User: The target is an Lsr2-like DNA bridging protein from Caudoviricetes, possibly just one domain of it: MRVAQFKQEPGDYEVRLEEVGPHASPVAVAAAAYRCMLDHGIRPDTFDPAGREIQAPTAVCHFRPRQIRN

My starting design is a 93-residue minibinder: SKEEREIIEKVIKILKEGIEKVKKAKNIEEIKKIMKEVIDKIQKVLGGKLENLQRQVRMLKDPLNMVGEDNFEEVKEGFIEVLEIAAELAELE

Structure prediction before any mutation:
């Protein structure tokens, strides 16, 4: 599977994957999303998962950054 | 600090040993057992220290809750990648 897009939206981060197989594991999808974040200089260990849609050949992973108190 | 560096090196060793064990696992239940063991060992070495490494423990736990009726090879490759990411994050400390 391949990262197609990484978006930062207000209150949401989104990783869109393509070339996702029909038997793709949610674990493999999550790992690819974490790798994408790290490749963009964003530590995946500072995020909470906020949903995942797997519809081969596409998957979308949503993440909510940990709240920062002023 | 020298103490923090020694803890980080122990965590990296645990993660790398975990990668090798997962590569040799024969089924998903063995992988889950290995991941739980890795998490427990890291938590004991950390002893509540190094908040950034404590966050990596959560990142290792999240995929364990995602496992269901999954392709074994994809689960195996996924956990290897998660462990590799955790080791890379620890090396950045």
């Amino acid at each position: 599977m391949r990262v197609a897009q990484f978006k930062q939206e207000p209150g949401d981060y989104e990783v869109r994957l393509e070339e996702v197989g029909p038997h793709a594991s949610p674990v493999a999808v999550a790992a690819a999303a974490y790798r994408c974040m790290l490749d963009h200089g964003i530590r995946p260990d500072t995020f909470d998962p906020a949903g995942r849609e797997i519809q081969a050949p596409t998957a979308v992973c949503h993440f909510r950054p940990r709240q920062i108190r002023n | 600090s020298k103490e923090e560096r020694e803890i980080i090196e122990k965590v990296i060793k645990i993660l790398k040993e975990g990668i090798e064990k997962v590569k040799k696992a024969k089924n998903i239940e063995e992988i889950k057992k290995i991941m739980k063991e890795v998490i427990d060992k890291i938590q004991k070495v950390l002893g509540g220290k190094l908040e950034n490494l404590q966050r990596q423990v959560r990142m290792l736990k999240d995929p364990l809750n995602m496992v269901g009726e999954d392709n074994f090879e994809e689960v195996k490759e996924g956990f290897i990648e998660v462990l590799e990411i955790a080791a890379e994050l620890a090396e950045l400390e």

Where does it sit?

Model: Its helices 3 and 4 cover a largely helical site, including target residues A24 to L38 and R43 to R52. Every structure and outcome here is computed, not measured.

User: Does M59E make the binder stick better?

Model: No, predicted binding is far worse. In helix 3, M59 rests against the target's Y34, P44 and D45, while the mutant has no reliable placement. A negative charge probably suits neither those rings nor the acidic D45.

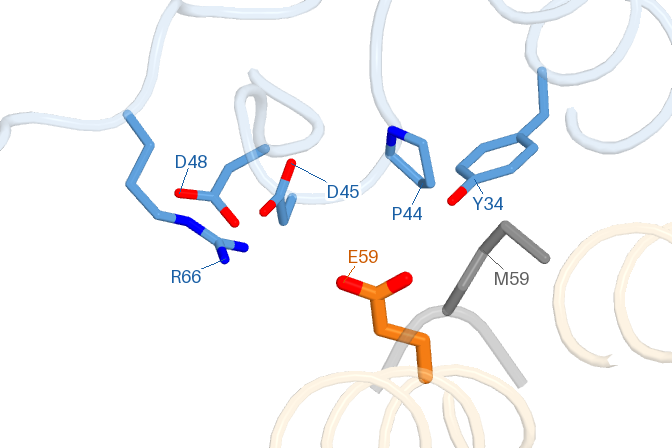
M59E beside target Y34, P44 and D45, with the old side chain gray, the new one orange and target residues blue. Dashes in these pictures mark polar contacts in a single prediction; the text follows the consensus of the predictions, so the two can differ.

User: Before I order L89R, does it hurt binding?

Model: Yes, modelled binding suffers badly. L89 in helix 4 lies against target R43, P44 and D45, and with arginine no convincing complex forms. Lost hydrophobic packing and repulsion from R43 are plausible causes.

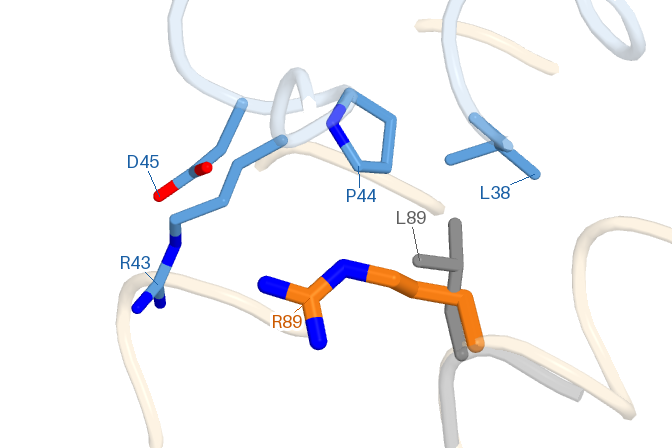
L89R with target L38, R43, P44 and D45.

User: Might the R58M mutant bind more poorly?

Model: No; it is predicted to bind better. R58 in helix 3 holds a positive charge near target R66. Methionine packs against that arginine instead, presumably relieving repulsion. Binder D62 also gains a salt bridge to R66, though it nears the target's acidic D48, and binder M66 reaches target P49. This becomes the parent sequence.

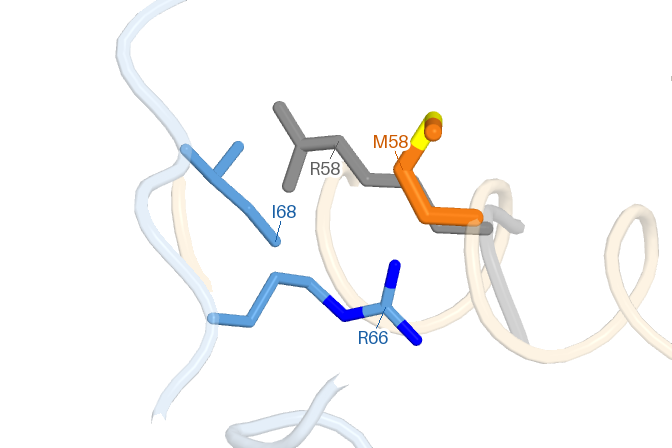
R58M with target R66 and I68.

User: Does E51P with Q56I strengthen binding?

Model: Yes, computed binding improves, and both substitutions join the parent sequence. In helix 3, E51 only grazes target I68 and proline makes no lasting contact, while I56 meets target D45 as glutamine does. These contacts neither explain the gain nor single out its source.

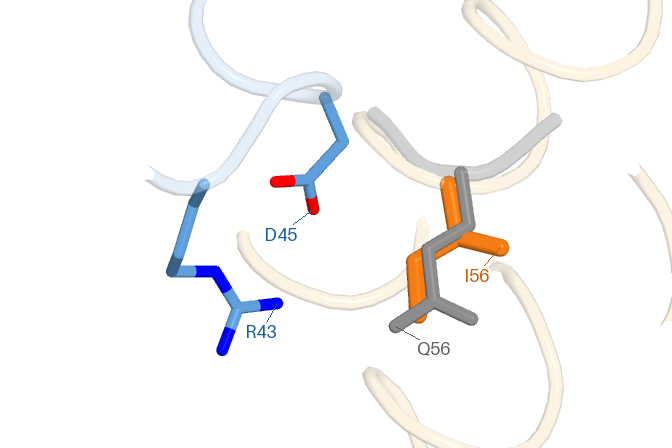
Q56I with target R43 and D45.

User: Would M58E plus I85W hurt?

Model: Yes, predicted binding drops sharply. In the parent sequence, M58 touches target R66, and I85 in helix 4 meets target Y34 and R35. The mutant cannot be placed with confidence. Tryptophan may be too bulky, but its effect cannot be separated from glutamate's.

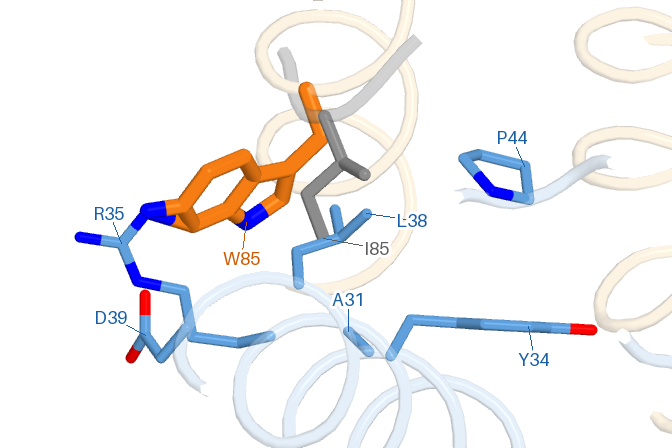
I85W with target A31, Y34, R35 and L38.

User: Might M59K with I85D bind more poorly?

Model: Yes, much poorer binding is expected. Position 59 loses target Y34, P44 and D45, and position 85 loses target Y34 and R35. The binder shifts, and its M58 leaves target R66. Both substitutions put charges where hydrophobic side chains pack, which probably disrupts the patch around Y34.

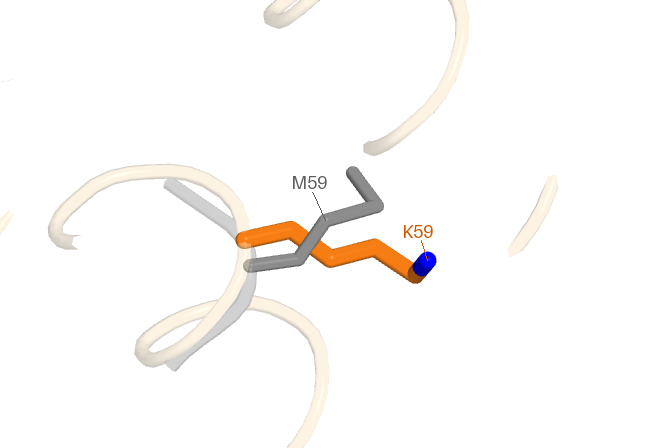
M59K, with the old binder laid onto the new pose.

User: Does E77D give a tighter hold?

Model: No, predicted binding stays roughly where it is, so the parent sequence stands. Neither acid at this helix 4 position keeps in contact with the target, which may be why shortening it matters little.

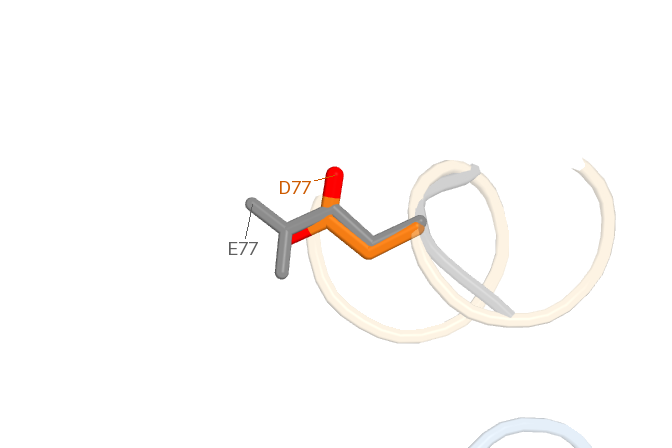
Close-up of E77D.

User: Before D40K with M58Q goes on the order sheet, does it harm binding?

Model: No, it is essentially neutral in the model, and is not kept. Position 40 in helix 2 has no stable target contact with either charge. Q58 leans on target R66 as methionine does, suggesting that an uncharged polar side chain can also serve.

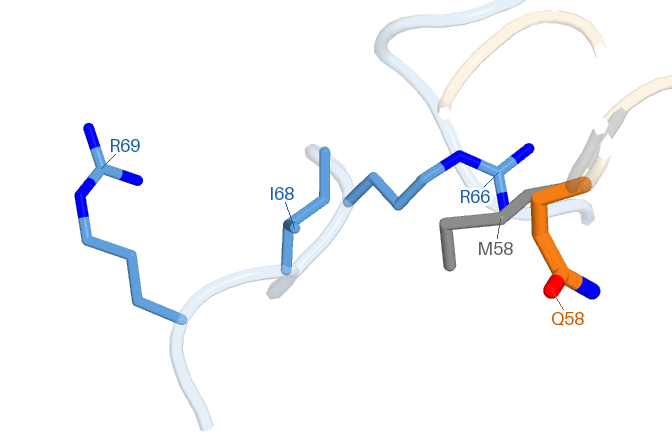
M58Q with target R66, I68 and R69.

User: Should I expect weaker binding from E74T with E81D?

Model: No; predicted binding is similar, and neither is retained. In helix 4, T74 preserves the contact with target A24 and the hydrogen bond to the backbone of target S25. The shorter D81 loses the salt bridge to target R35 and only skims target A31, so that bridge seems dispensable in this pairing.

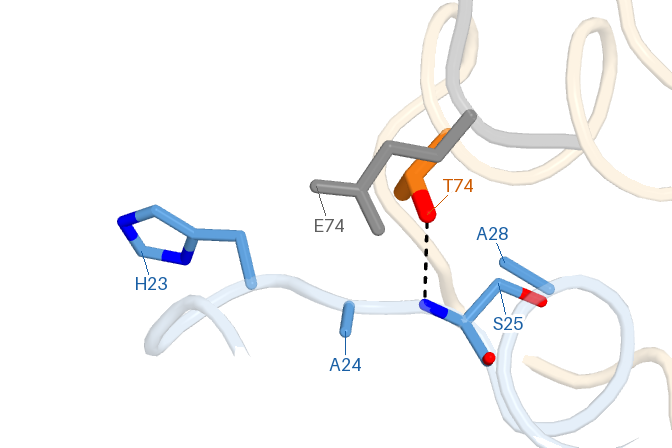
E74T with target H23, A24, S25 and A28.

User: Do R55T and M66L together make it stick better?

Model: No, modelled binding is about level, leaving the parent sequence unchanged. In helix 3, T55 gives up target T46 but adds a hydrogen bond to target D45. L66 keeps target P26 and R52, trading A30 and P49 for V27. The gains and losses may cancel.

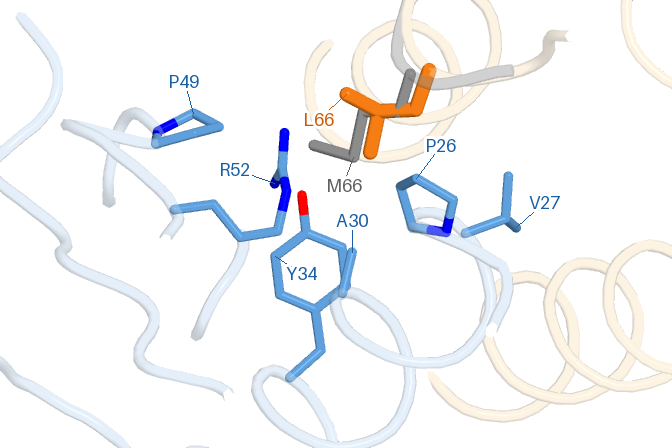
M66L with target P26, V27, A30, P49 and R52.

User: Does V75T with F79I hurt?

Model: Yes, predicted binding suffers, so both helix 4 substitutions are dropped. V75 only brushes target S25 and V27, whereas threonine hydrogen-bonds to the first and packs against the second. I79 keeps phenylalanine's contact with V27. However, binder M66, D70 and V82 lose packing against target P49, S25 and Y34, respectively, which may outweigh the new bond.

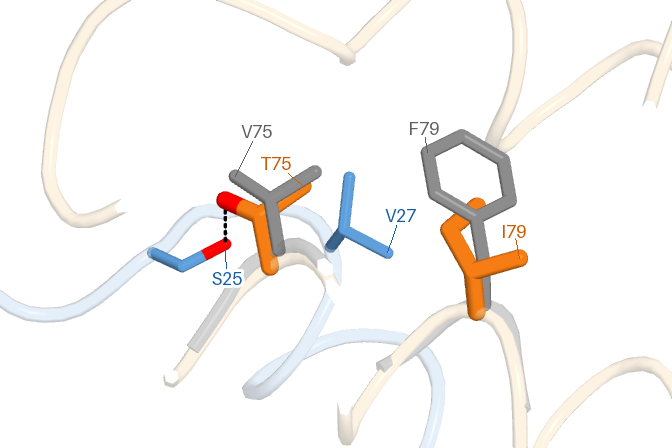
V75T and F79I with target S25 and V27.

User: Might the D62W, G78M mutant bind less well?

Model: Yes, far weaker binding is expected, with no dependable bound arrangement. D62 in helix 3 touches target P49 and forms a salt bridge with target R66, which tryptophan cannot do. G78 in helix 4 lies close to target V27, A28 and A31, where methionine may not fit. Either substitution could be responsible.

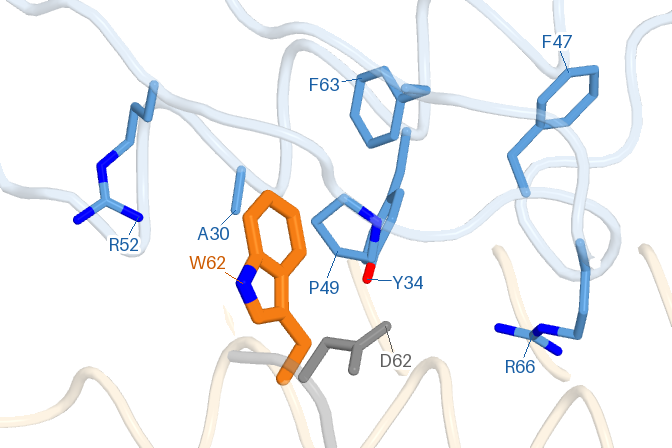
D62W with target Y34, P49, R52 and R66.

User: Does A87V improve binding?

Model: No, computed binding hardly moves, and it is not adopted. Neither side chain at this helix 4 position steadily engages the target. Binder I85 picks up target L38, without evident benefit.

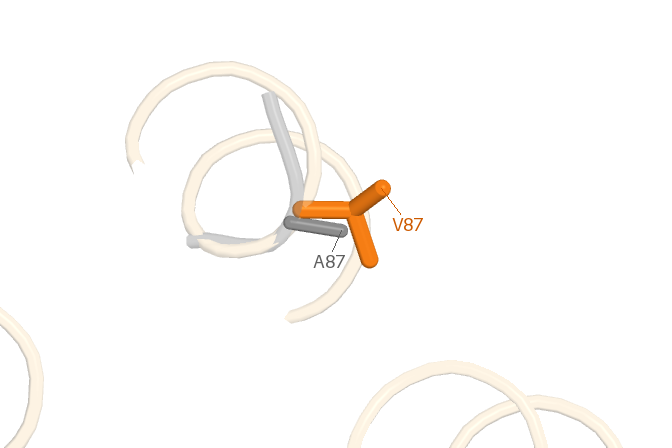
Close-up of A87V.

User: Before I order D62E with I85L, is there a cost?

Model: Yes, predicted binding is worse, so the parent sequence stays. E62 keeps aspartate's contacts and adds a hydrogen bond to target Y34, while L85 adds target L38 to Y34 and R35. Yet binder M58, M66 and V82 lose target R66, P49 and Y34, respectively. Even conservative substitutions may unsettle neighbouring packing.

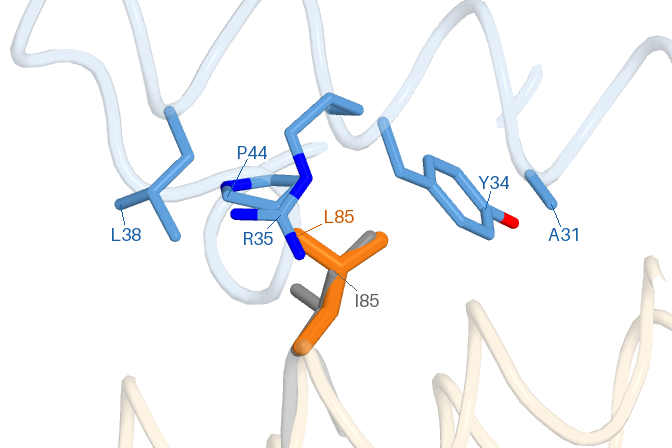
I85L with target Y34, R35 and L38.

User: Might E77D with L92M bind more poorly?

Model: No; similar binding is expected, and neither is carried forward. Position 77 still lacks a steady partner. Near the end of helix 4, L92 grazes target R43 and methionine grazes target L38 too, probably too lightly to matter.

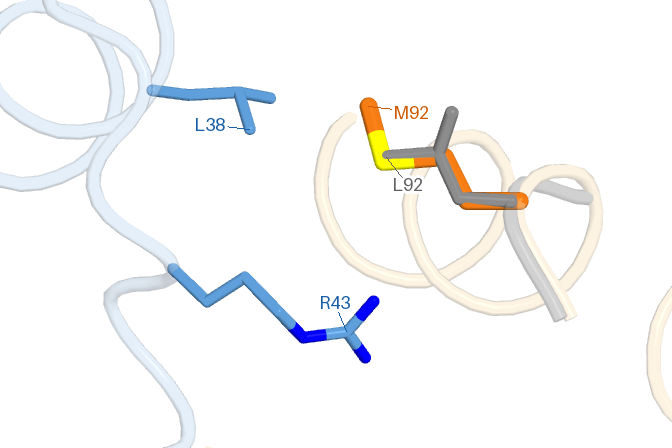
L92M with target L38 and R43.

User: Does P63V with E93L make the binder stick better?

Model: Yes, predicted binding improves, and both are kept. In helix 3, P63 scarcely reaches target V27 and Y34, whereas valine settles against both. At the binder's tail, L93 gives up the salt bridge to target R43, while the backbone of binder L89 gains a hydrogen bond to it. Binder V82 loses Y34. Better hydrophobic packing and removing a proline from a helix could help, but neither substitution is tested alone.

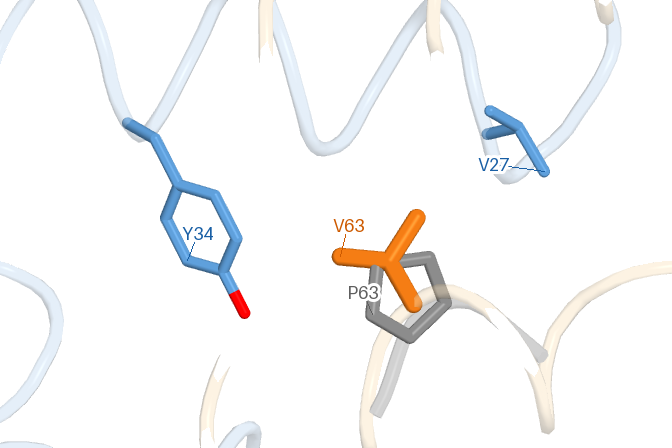
P63V with target V27 and Y34.

User: Which design comes out best overall?

Model: The one carrying E51P, Q56I, R58M, P63V and E93L. Its interface is confidently modelled, and it is predicted to bind far better than the start: SKEEREIIEKVIKILKEGIEKVKKAKNIEEIKKIMKEVIDKIQKVLGGKLPNLQRIVMMLKDVLNMVGEDNFEEVKEGFIEVLEIAAELAELL

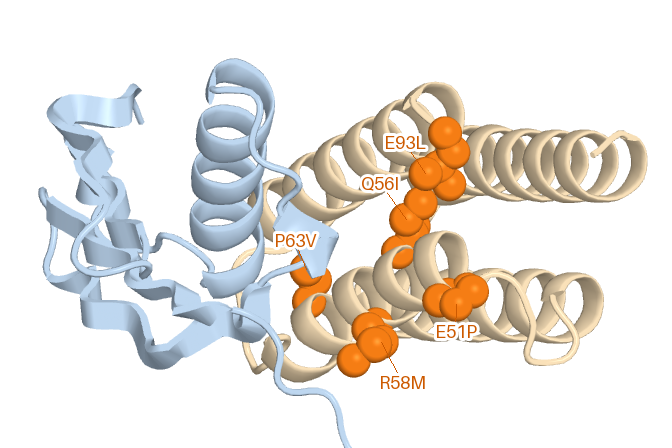
The final complex, with the target pale blue, the binder pale orange and side chains that differ from the start as orange spheres.

User: What does this target want from a binder?

Model: The predictions favor hydrophobic side chains over the target's V27, Y34 and P44, supplied by binder M59, V63, I85 and L89. The evidence is clearest for M59 and L89, each substituted alone. Beside target R66, they favor an uncharged residue at binder position 58, methionine or apparently glutamine, with D62 providing a salt bridge. The best design also sets I56 against target D45, hydrogen-bonds D70 and E74 to target S25, and pairs E81 and E88 with target R35. Binder positions 55, 66, 74 and 81 tolerate the paired substitutions tried.

The predictions argue against charge at binder positions 59 and 89, and arginine at 58. Less certainly, since those substitutions come in pairs, they disfavor tryptophan or aspartate at 85 and added bulk at 62 and 78. They also suggest that an extra hydrogen bond is a poor trade when packing is lost across the rest of the interface.